User: A phenylalanine sits among leucines on the strands of this bacterial aspartyl/asparaginyl/proline hydroxylase domain-containing protein. How does a nanobody meet it?

Target: MSFLSAFAEEQGGELSRAKLVSLPPGHRVYPHIDRGEYYALRNRYHLVLQAGAGSWLKTADETVHMQEGELWWFDNKSIHEAFNGTDTDRIHFIFDLKPGATND

Starting nanobody: QVQLVESGGGSVQAGGSLRLSCAASGRTVSDISMAWFRQAPGKERENVAVILPYLGITYYAESVKGRFTISRDNAKNTVYLQMNSLKPEDTAVYYCAASVSRSIEIQDLNDYDYWGQGTQVTVSS

The predicted pose of the binder on its target:
Amino acid sequence: MSFLSAFAEEQGGELSRAKLVSLPPGHRVYPHIDRGEYYALRNRYHLVLQAGAGSWLKTADETVHMQEGELWWFDNKSIHEAFNGTDTDRIHFIFDLKPGATND
Amino acid sequence: QVQLVESGGGSVQAGGSLRLSCAASGRTVSDISMAWFRQAPGKERENVAVILPYLGITYYAESVKGRFTISRDNAKNTVYLQMNSLKPEDTAVYYCAASVSRSIEIQDLNDYDYWGQGTQVTVSS
């Protein structure tokens, strides 16, 4: 059983969109929210494939350093931003789970 | 430049198994996105499975979940597709594909830049 299938089953969710995303050295994702029905119905997860110290995510409540090998969830329906202050690409595998019988 | 060479295709009875191989050169398979796509007669090419760089996270089309397994052997720079419990509807030309881009939609054939020649898989009822 693959990681994605096992995790989706554990969370009671259905896998939706999945993508590999790179943020180059010195680049940022400016403050925004993920708008629309697709995102409103789904939880977005980040599995960190490559990230150096100095790469951070800022949400309304906190700034965090997401490290290689960590699986993160954060509220992408609230304002958030990111910066890669390192010399290497930040590479995340991003996937969305639609919760089962819930209205989330 | 990436070169991909598939092998392992053939004919098999329904319920059988086959393993496809994709030997890669030009790039290390663990540093790029690797995928299998297939195209049945009269149909569009569709994603079957993906293996991502680094940690090797895998993704499968719903139609093959639990039956097919994508894997890689970094020492041989080769990606495999183990196909079990084969059905007549799995009959297609299977293609190995690679993307060197660090930002792709992993199921989108247009995001893959390098392709093998294809290998035929035929499943008899």
């Amino acid at each position: 059983m693959s990681f994605l299938s096992a995790f989706a089953e554990e969370q009671g969710g259905e896998l939706s969109r999945a993508k590999l995303v790179s943020l180059p050295p010195g680049h940022r994702v400016y403050p925004h929210i993920d708008r629309g029905e697709y995102y409103a119905l789904r939880n977005r997860y980040h599995l960190v494939l490559q990230a150096g110290a100095g790469s951070w995510l800022k949400t309304a409540d906190e700034t965090v350093h997401m490290q290689e090998g960590e699986l993160w969830w954060f509220d992408n329906k609230s304002i958030h931003e990111a910066f890669n202050g390192t010399d290497t690409d930040r590479i995340h595998f991003i996937f969305d789970l639609k919760p089962g019988a819930t209205n989330d | 430049q990436v070169q991909l060479v598939e092998s392992g295709g053939g004919s098999v009875q329904a319920g059988g198994s086959l393993r496809l191989s994709c030997a890669a050169s030009g790039r290390t398979v663990s540093d790029i996105s690797m995928a299998w796509f297939r195209q049945a007669p009269g149909k569009e090419r569709e994603n079957v499975a993906v293996i991502l760089p680094y940690l090797g996270i895998t993704y499968y089309a719903e139609s093959v979940k639990g039956r097919f397994t994508i894997s890689r052997d970094n020492a041989k720079n080769t990606v495999y597709l183990q196909m079990n419990s084969l059905k007549p509807e799995d009959t297609a030309v299977y293609y190995c594909a690679a993307s060197v881009s660090r930002s792709i939609e992993i199921q989108d054939l247009n995001d893959y830049d390098y392709w093998g020649q294809g290998t035929q898989v035929t499943v008899s009822s």

Model: The binder's CDR2 loop covers that residue, the target's F93, along with nearby L47 and L49. CDR3 runs beside the target strand from A18 to S22. Numbering is sequential along each chain, not an antibody scheme. All structures and binding changes here are computed predictions, with nothing measured at the bench.

User: Each round alters the template, the best design so far. What about L to F at position 52, S to D at 101 and I to T at 104?

Model: Predicted binding is reduced. In the template, L52 rests on the target's F93, S101 grazes its L20, and I104 shares a backbone hydrogen bond with L20. The variant has no reliable placement, and no single swap can be blamed.

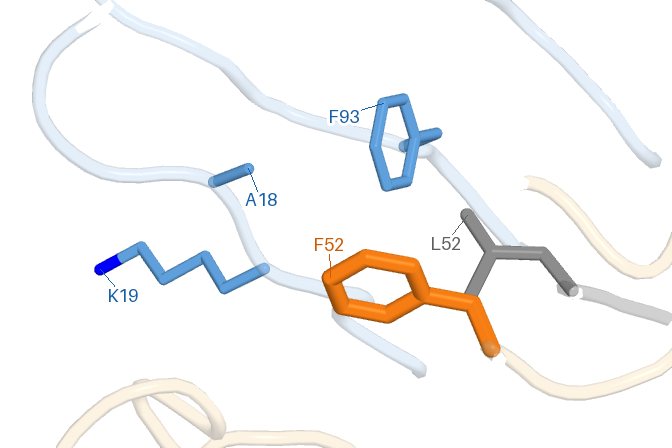
L to F at position 52 near target A18, K19 and F93, with the old side chain gray, the new one orange and target residues blue. Dashes in these pictures mark polar contacts in a single prediction; the text counts only contacts that most of the models share.

User: And I to L at position 104 alone?

Model: It is predicted to bind worse. Leucine could make the same backbone bond to the target's L20, yet the model cannot place the variant with confidence. The contacts don't explain this.

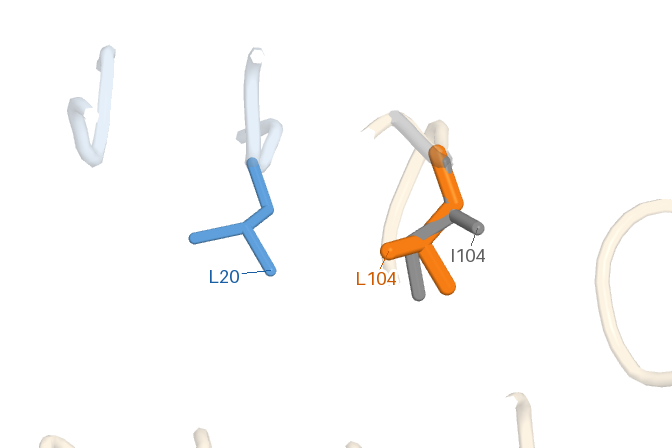
I to L at position 104, beside target L20.

User: Next is I to Q at position 57.

Model: Predicted affinity falls. I57 nestles among the target's F3, L4, L47 and F93. No dependable pose emerges for glutamine, whose polar amide probably suits those oily neighbours poorly.

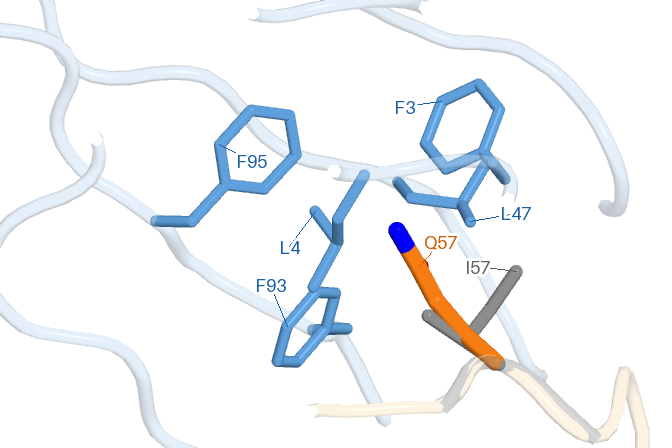
I to Q at position 57, overlaid on the earlier pose near target F3, L4, L47 and F93.

User: What does S to P at position 103 do?

Model: It is expected to reduce affinity. S103 hydrogen-bonds to the backbone of the target's S22. Proline has no donor and constrains the loop, either of which could explain why the variant's position is uncertain.

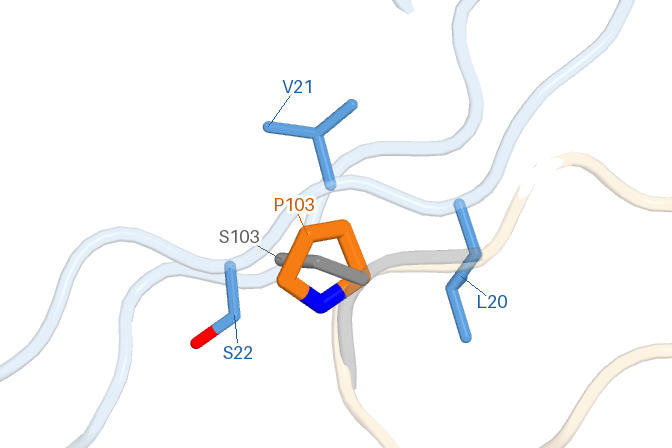
S to P at position 103, superimposed on the earlier pose by target L20, V21 and S22.

User: Take L to I at position 52, S to R at 103 and I to Q at 104.

Model: By the model, this is less likely to bind. The swaps affect the packing on the target's F93 and the residues bonded to its S22 and L20. Without a trustworthy pose, their effects can't be separated.

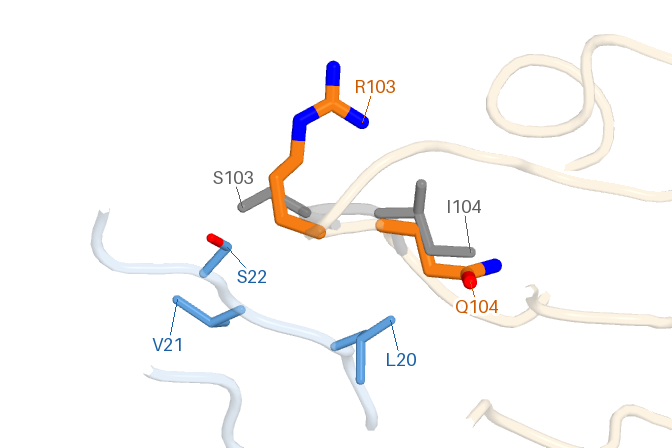
S to R at position 103 and I to Q at 104, laid onto the earlier pose near target L20 to S22.

User: How about P to E at position 53, S to V at 101 and I to V at 104?

Model: The trio is predicted to bind worse and finds no clear seat. P53, S101 and I104 all meet the target's L20. Putting a charge beside that leucine may be costly, but the glutamate isn't tested alone.

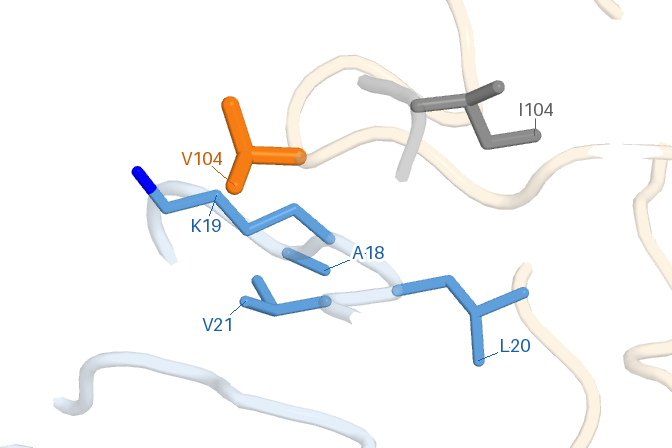
I to V at position 104, overlaid on the earlier pose along target A18 to V21.

User: What about S to R at position 103 by itself?

Model: Predicted binding is reduced, with no settled pose. Serine reaches the backbone of the target's S22 from close range, and arginine may be too long to do likewise.

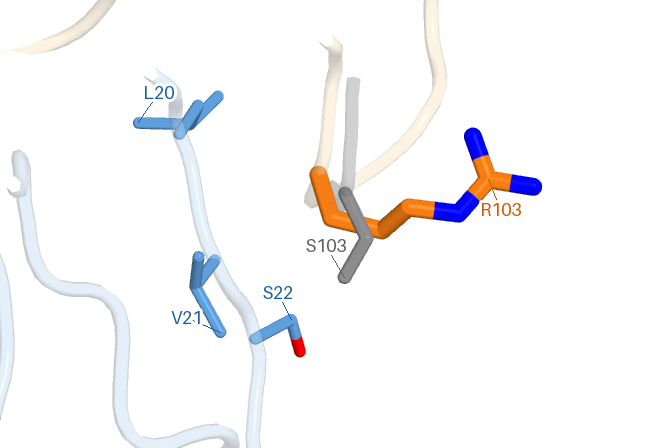
S to R at position 103, placed on the earlier pose near target L20, V21 and S22.

User: Now R to L at position 102, I to W at 104 and L to E at 109.

Model: Together they lower predicted affinity. R102 pairs backbones with the target's S22, forms a salt bridge with D89 and leans on I91. Leucine cannot keep the bridge, tryptophan adds bulk by L20, and L109 has no steady contact to lose. The variant's placement is doubtful, so the cause stays open.

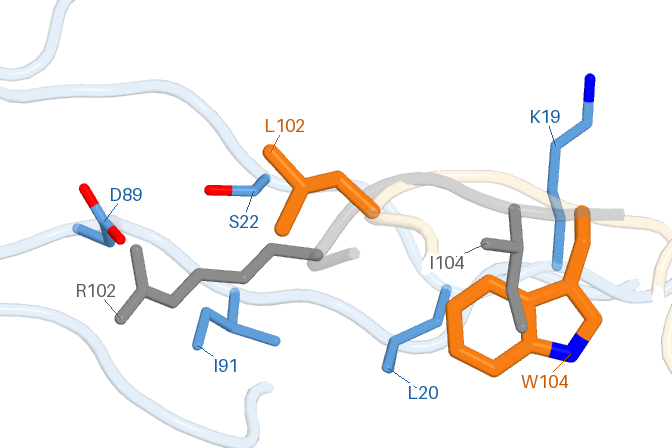
R to L at position 102 and I to W at 104, with target L20, S22, D89 and I91.

User: And Y to W at position 59?

Model: The model makes this one less likely to bind. Y59 lies against L4 in the target's helix. The larger ring may not fit there, though no firm pose shows it.

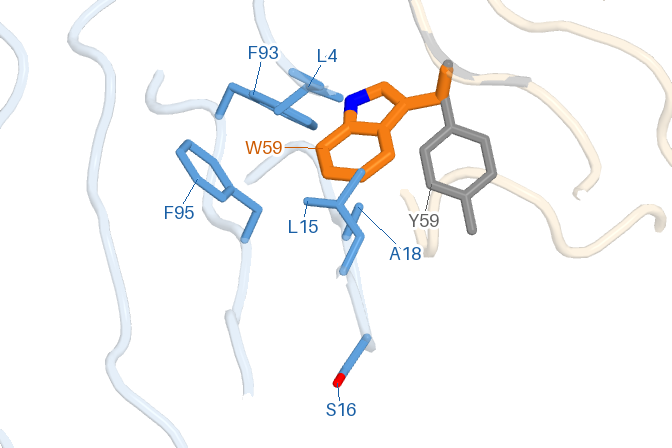
Y to W at position 59, overlaid on the earlier pose near target L4, L15 and A18.

User: What happens with S to F at position 101?

Model: Predicted binding is essentially unchanged. Serine only brushes the target's L20, whereas phenylalanine lies against E62 with the nanobody in a different pose. That rearrangement brings no clear gain, so the template stays.

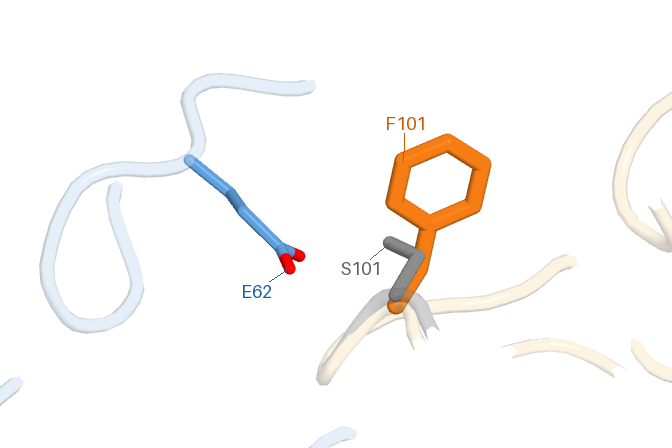
S to F at position 101 by target E62, with the old binder laid onto the new pose.

User: Then I to T at position 106?

Model: This swap is expected to reduce affinity. I106 covers the target's A18 and K19. Threonine is smaller and brings a hydroxyl to a largely nonpolar contact, which may be why no convincing complex forms.

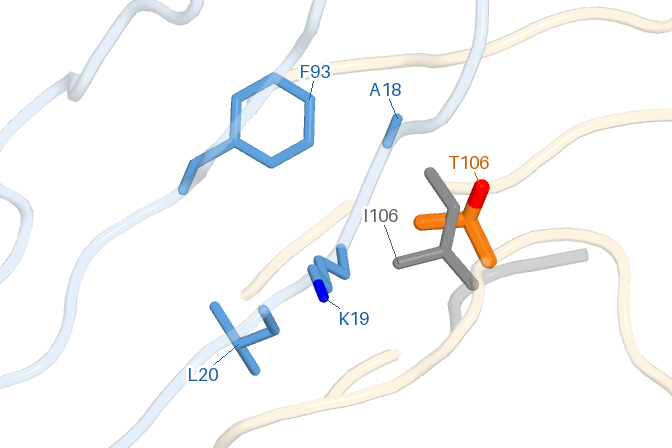
I to T at position 106, set on the earlier pose near target A18, K19 and F93.

User: And Y to S at position 59?

Model: It is predicted to bind worse, and its pose is unresolved. Serine is probably too short to replace the ring against the target's L4. Since tryptophan also loses ground, this spot seems sensitive to size or shape.

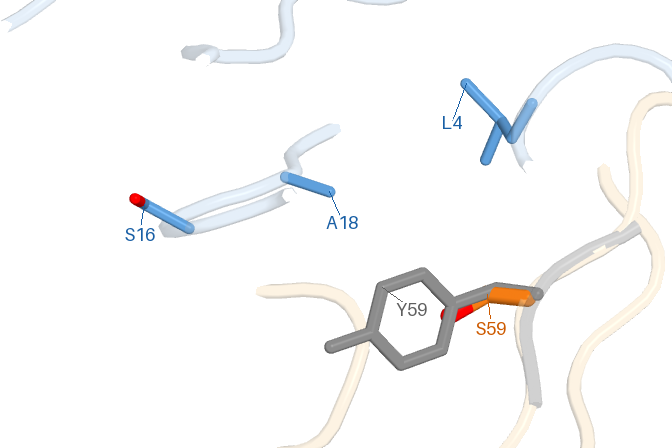
Y to S at position 59, superimposed on the earlier pose by target L4, S16 and A18.

User: Consider L to P at position 52, R to L at 102 and I to V at 106.

Model: Predicted affinity drops. The swaps alter side chains touching the target's F93, D89, I91, A18 and K19 all at once. Proline might distort CDR2, but with no credible pose, none can be singled out.

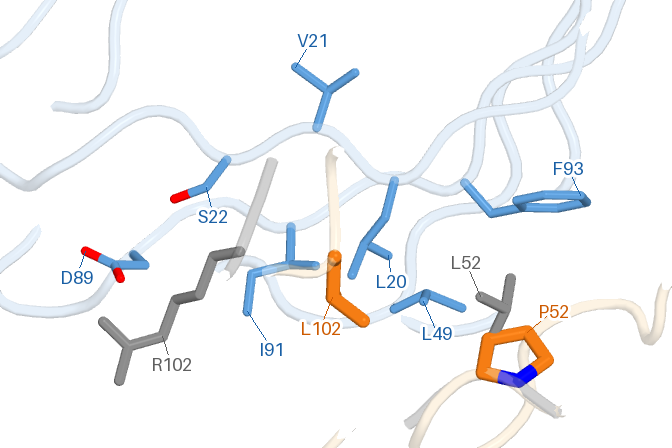
R to L at position 102 and L to P at 52, overlaid on the earlier pose near target S22, D89, I91 and F93.

User: What about L to M at position 55?

Model: Predicted binding is improved, and this becomes the template. Both side chains touch the target's L49. Methionine is longer and more flexible, so it may settle more comfortably against the same partner.

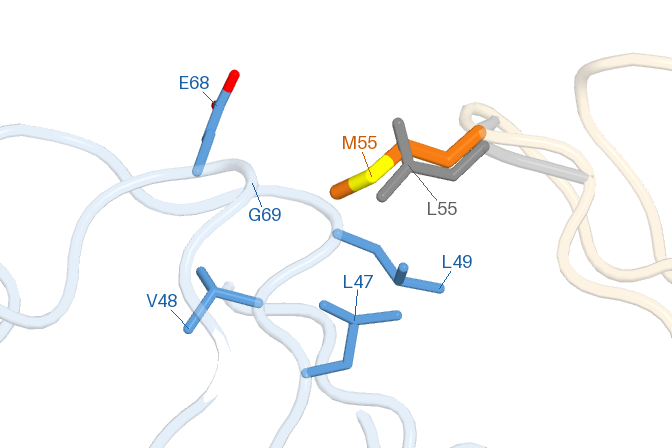
L to M at position 55, with target L47, L49 and G69.

User: On that template, what does I to L at position 104 do?

Model: Again it is predicted to bind worse. I104 has its backbone bond to the target's L20, while the leucine variant can't be placed reliably. Having M55 doesn't change that result.

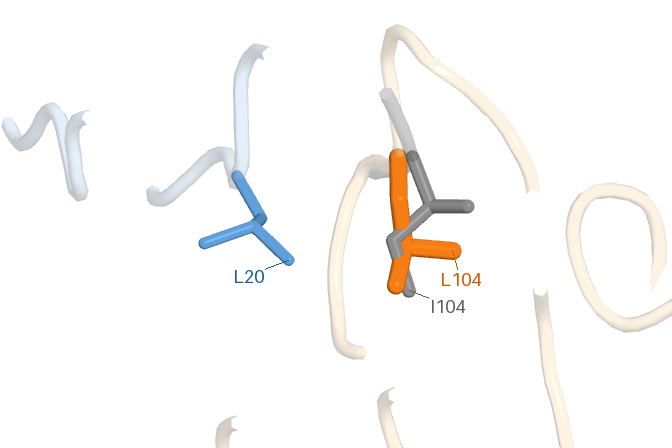
I to L at position 104, next to target L20.

User: And S to N at position 103, I to L at 104 and I to V at 106 together?

Model: This design is predicted to bind far better, and all three swaps carry forward. N103 keeps the hydrogen bond to the target's S22 backbone and also nestles against that residue. L104 retains its backbone bond with L20 and adds packing there. V106 keeps a backbone bond with A18 and contact with A18 and K19, but gives up the F93 contact that I106 has in the template. Elsewhere, the binder's Y59 reaches the target's A18, and I57 leaves F3.

The loop seems to fit the strand more closely. Since leucine at 104 alone reduces predicted binding, its effect apparently depends on its neighbours, and the credit belongs to the combination.

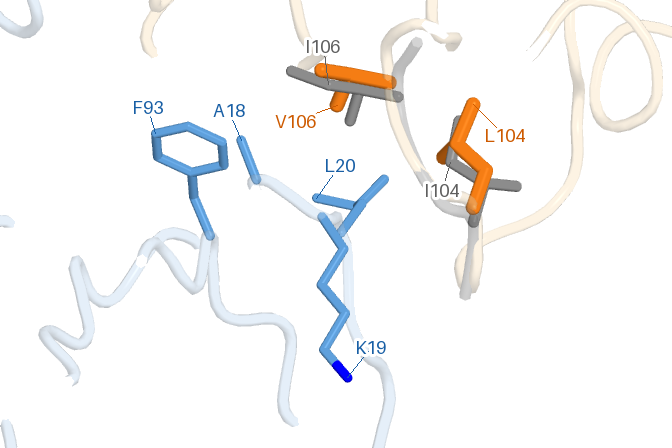
I to V at position 106 and I to L at 104, with target A18, K19, L20 and F93.

User: Next, E to D at position 105.

Model: Predicted affinity falls sharply, and the pose becomes uncertain. E105 only skims the target's R17, A18 and K19, so its contacts hardly explain the size of the loss. Aspartate keeps the charge, but its shorter reach might weaken attraction to the basic residues or unsettle the loop.

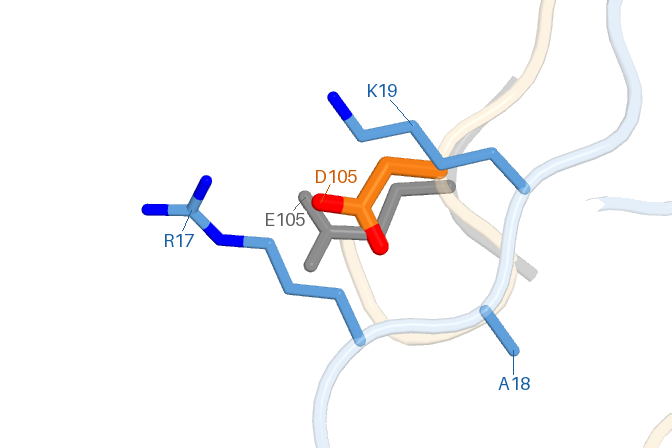
E to D at position 105, near target R17, A18 and K19.

User: How does Y to L at position 54 fare?

Model: It is expected to enhance affinity, and it joins the template. Tyrosine touches the target's L49 and I91, while leucine keeps only L49. The binder's R102 also loses its salt bridge with the target's D89, so that bridge appears dispensable. Lost contacts don't explain a gain, though a smaller side chain may let the loops sit more easily.

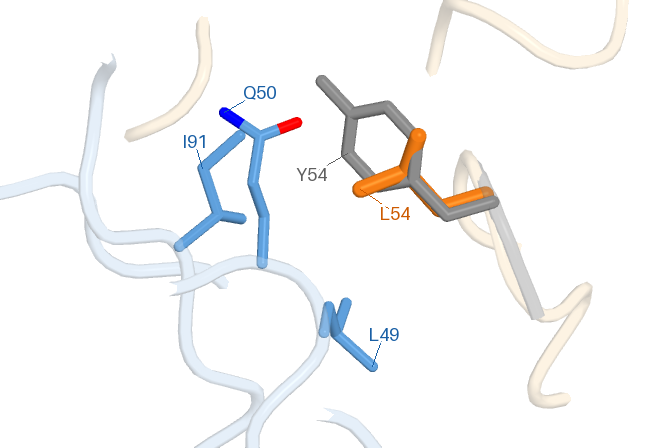
Y to L at position 54, with target L49, Q50 and I91.

User: What about N to R at position 103, L to I at 104 and V to W at 106?

Model: Predicted binding is greatly reduced. These residues hydrogen-bond to the target's S22, L20 and A18, and the variant has no secure pose. Arginine and tryptophan may crowd the strand, but their shares are unknown.

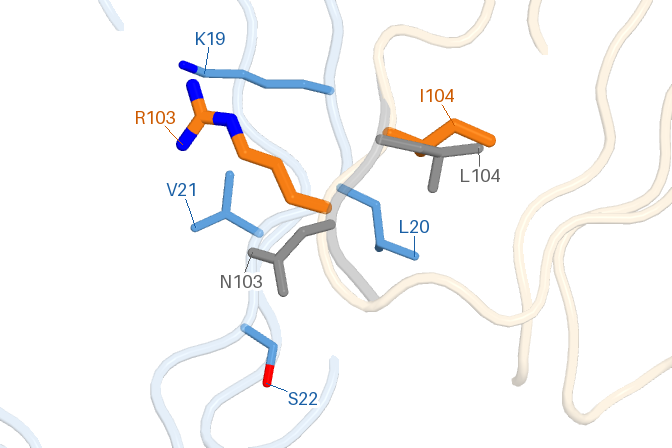
N to R at position 103 and L to I at 104, laid onto the earlier pose along target K19 to S22.

User: Which design comes out best overall?

Model: The template carrying L54, M55, N103, L104 and V106. It is predicted to bind far better than the start, and its modelled interface is confident.

Final nanobody: QVQLVESGGGSVQAGGSLRLSCAASGRTVSDISMAWFRQAPGKERENVAVILPLMGITYYAESVKGRFTISRDNAKNTVYLQMNSLKPEDTAVYYCAASVSRNLEVQDLNDYDYWGQGTQVTVSS

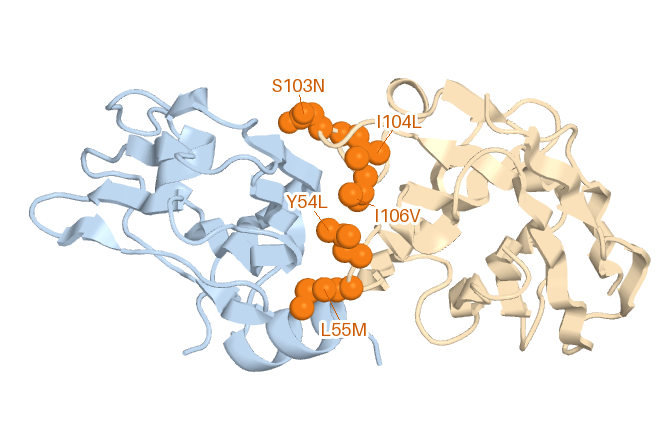
The final complex, with the target pale blue, the binder pale orange and the side chains that differ from the start as orange spheres.

User: So what does this target want from a binder?

Model: The predictions favor a hydrophobic CDR2 and a CDR3 paired along the strand. In CDR2, L52 and I57 cover the target's F93, with I57 also on L47, and P53 meets L20. Flexible or modest nonpolar side chains suit the target's L49, as L54 and M55 show. Position 59 does best with tyrosine, which ends up on the target's L15 and A18.

In CDR3, the backbones of R102, L104 and V106 bond to the target's S22, L20 and A18. The favored side chains are a compact polar asparagine at 103, leucine at 104 and valine at 106, taken as a set, with glutamate kept at 105. The predictions argue against polar swaps at 57 or 106, proline or arginine at 103, tryptophan or serine at 59, aspartate at 105, and leucine at 104 without its accompanying swaps.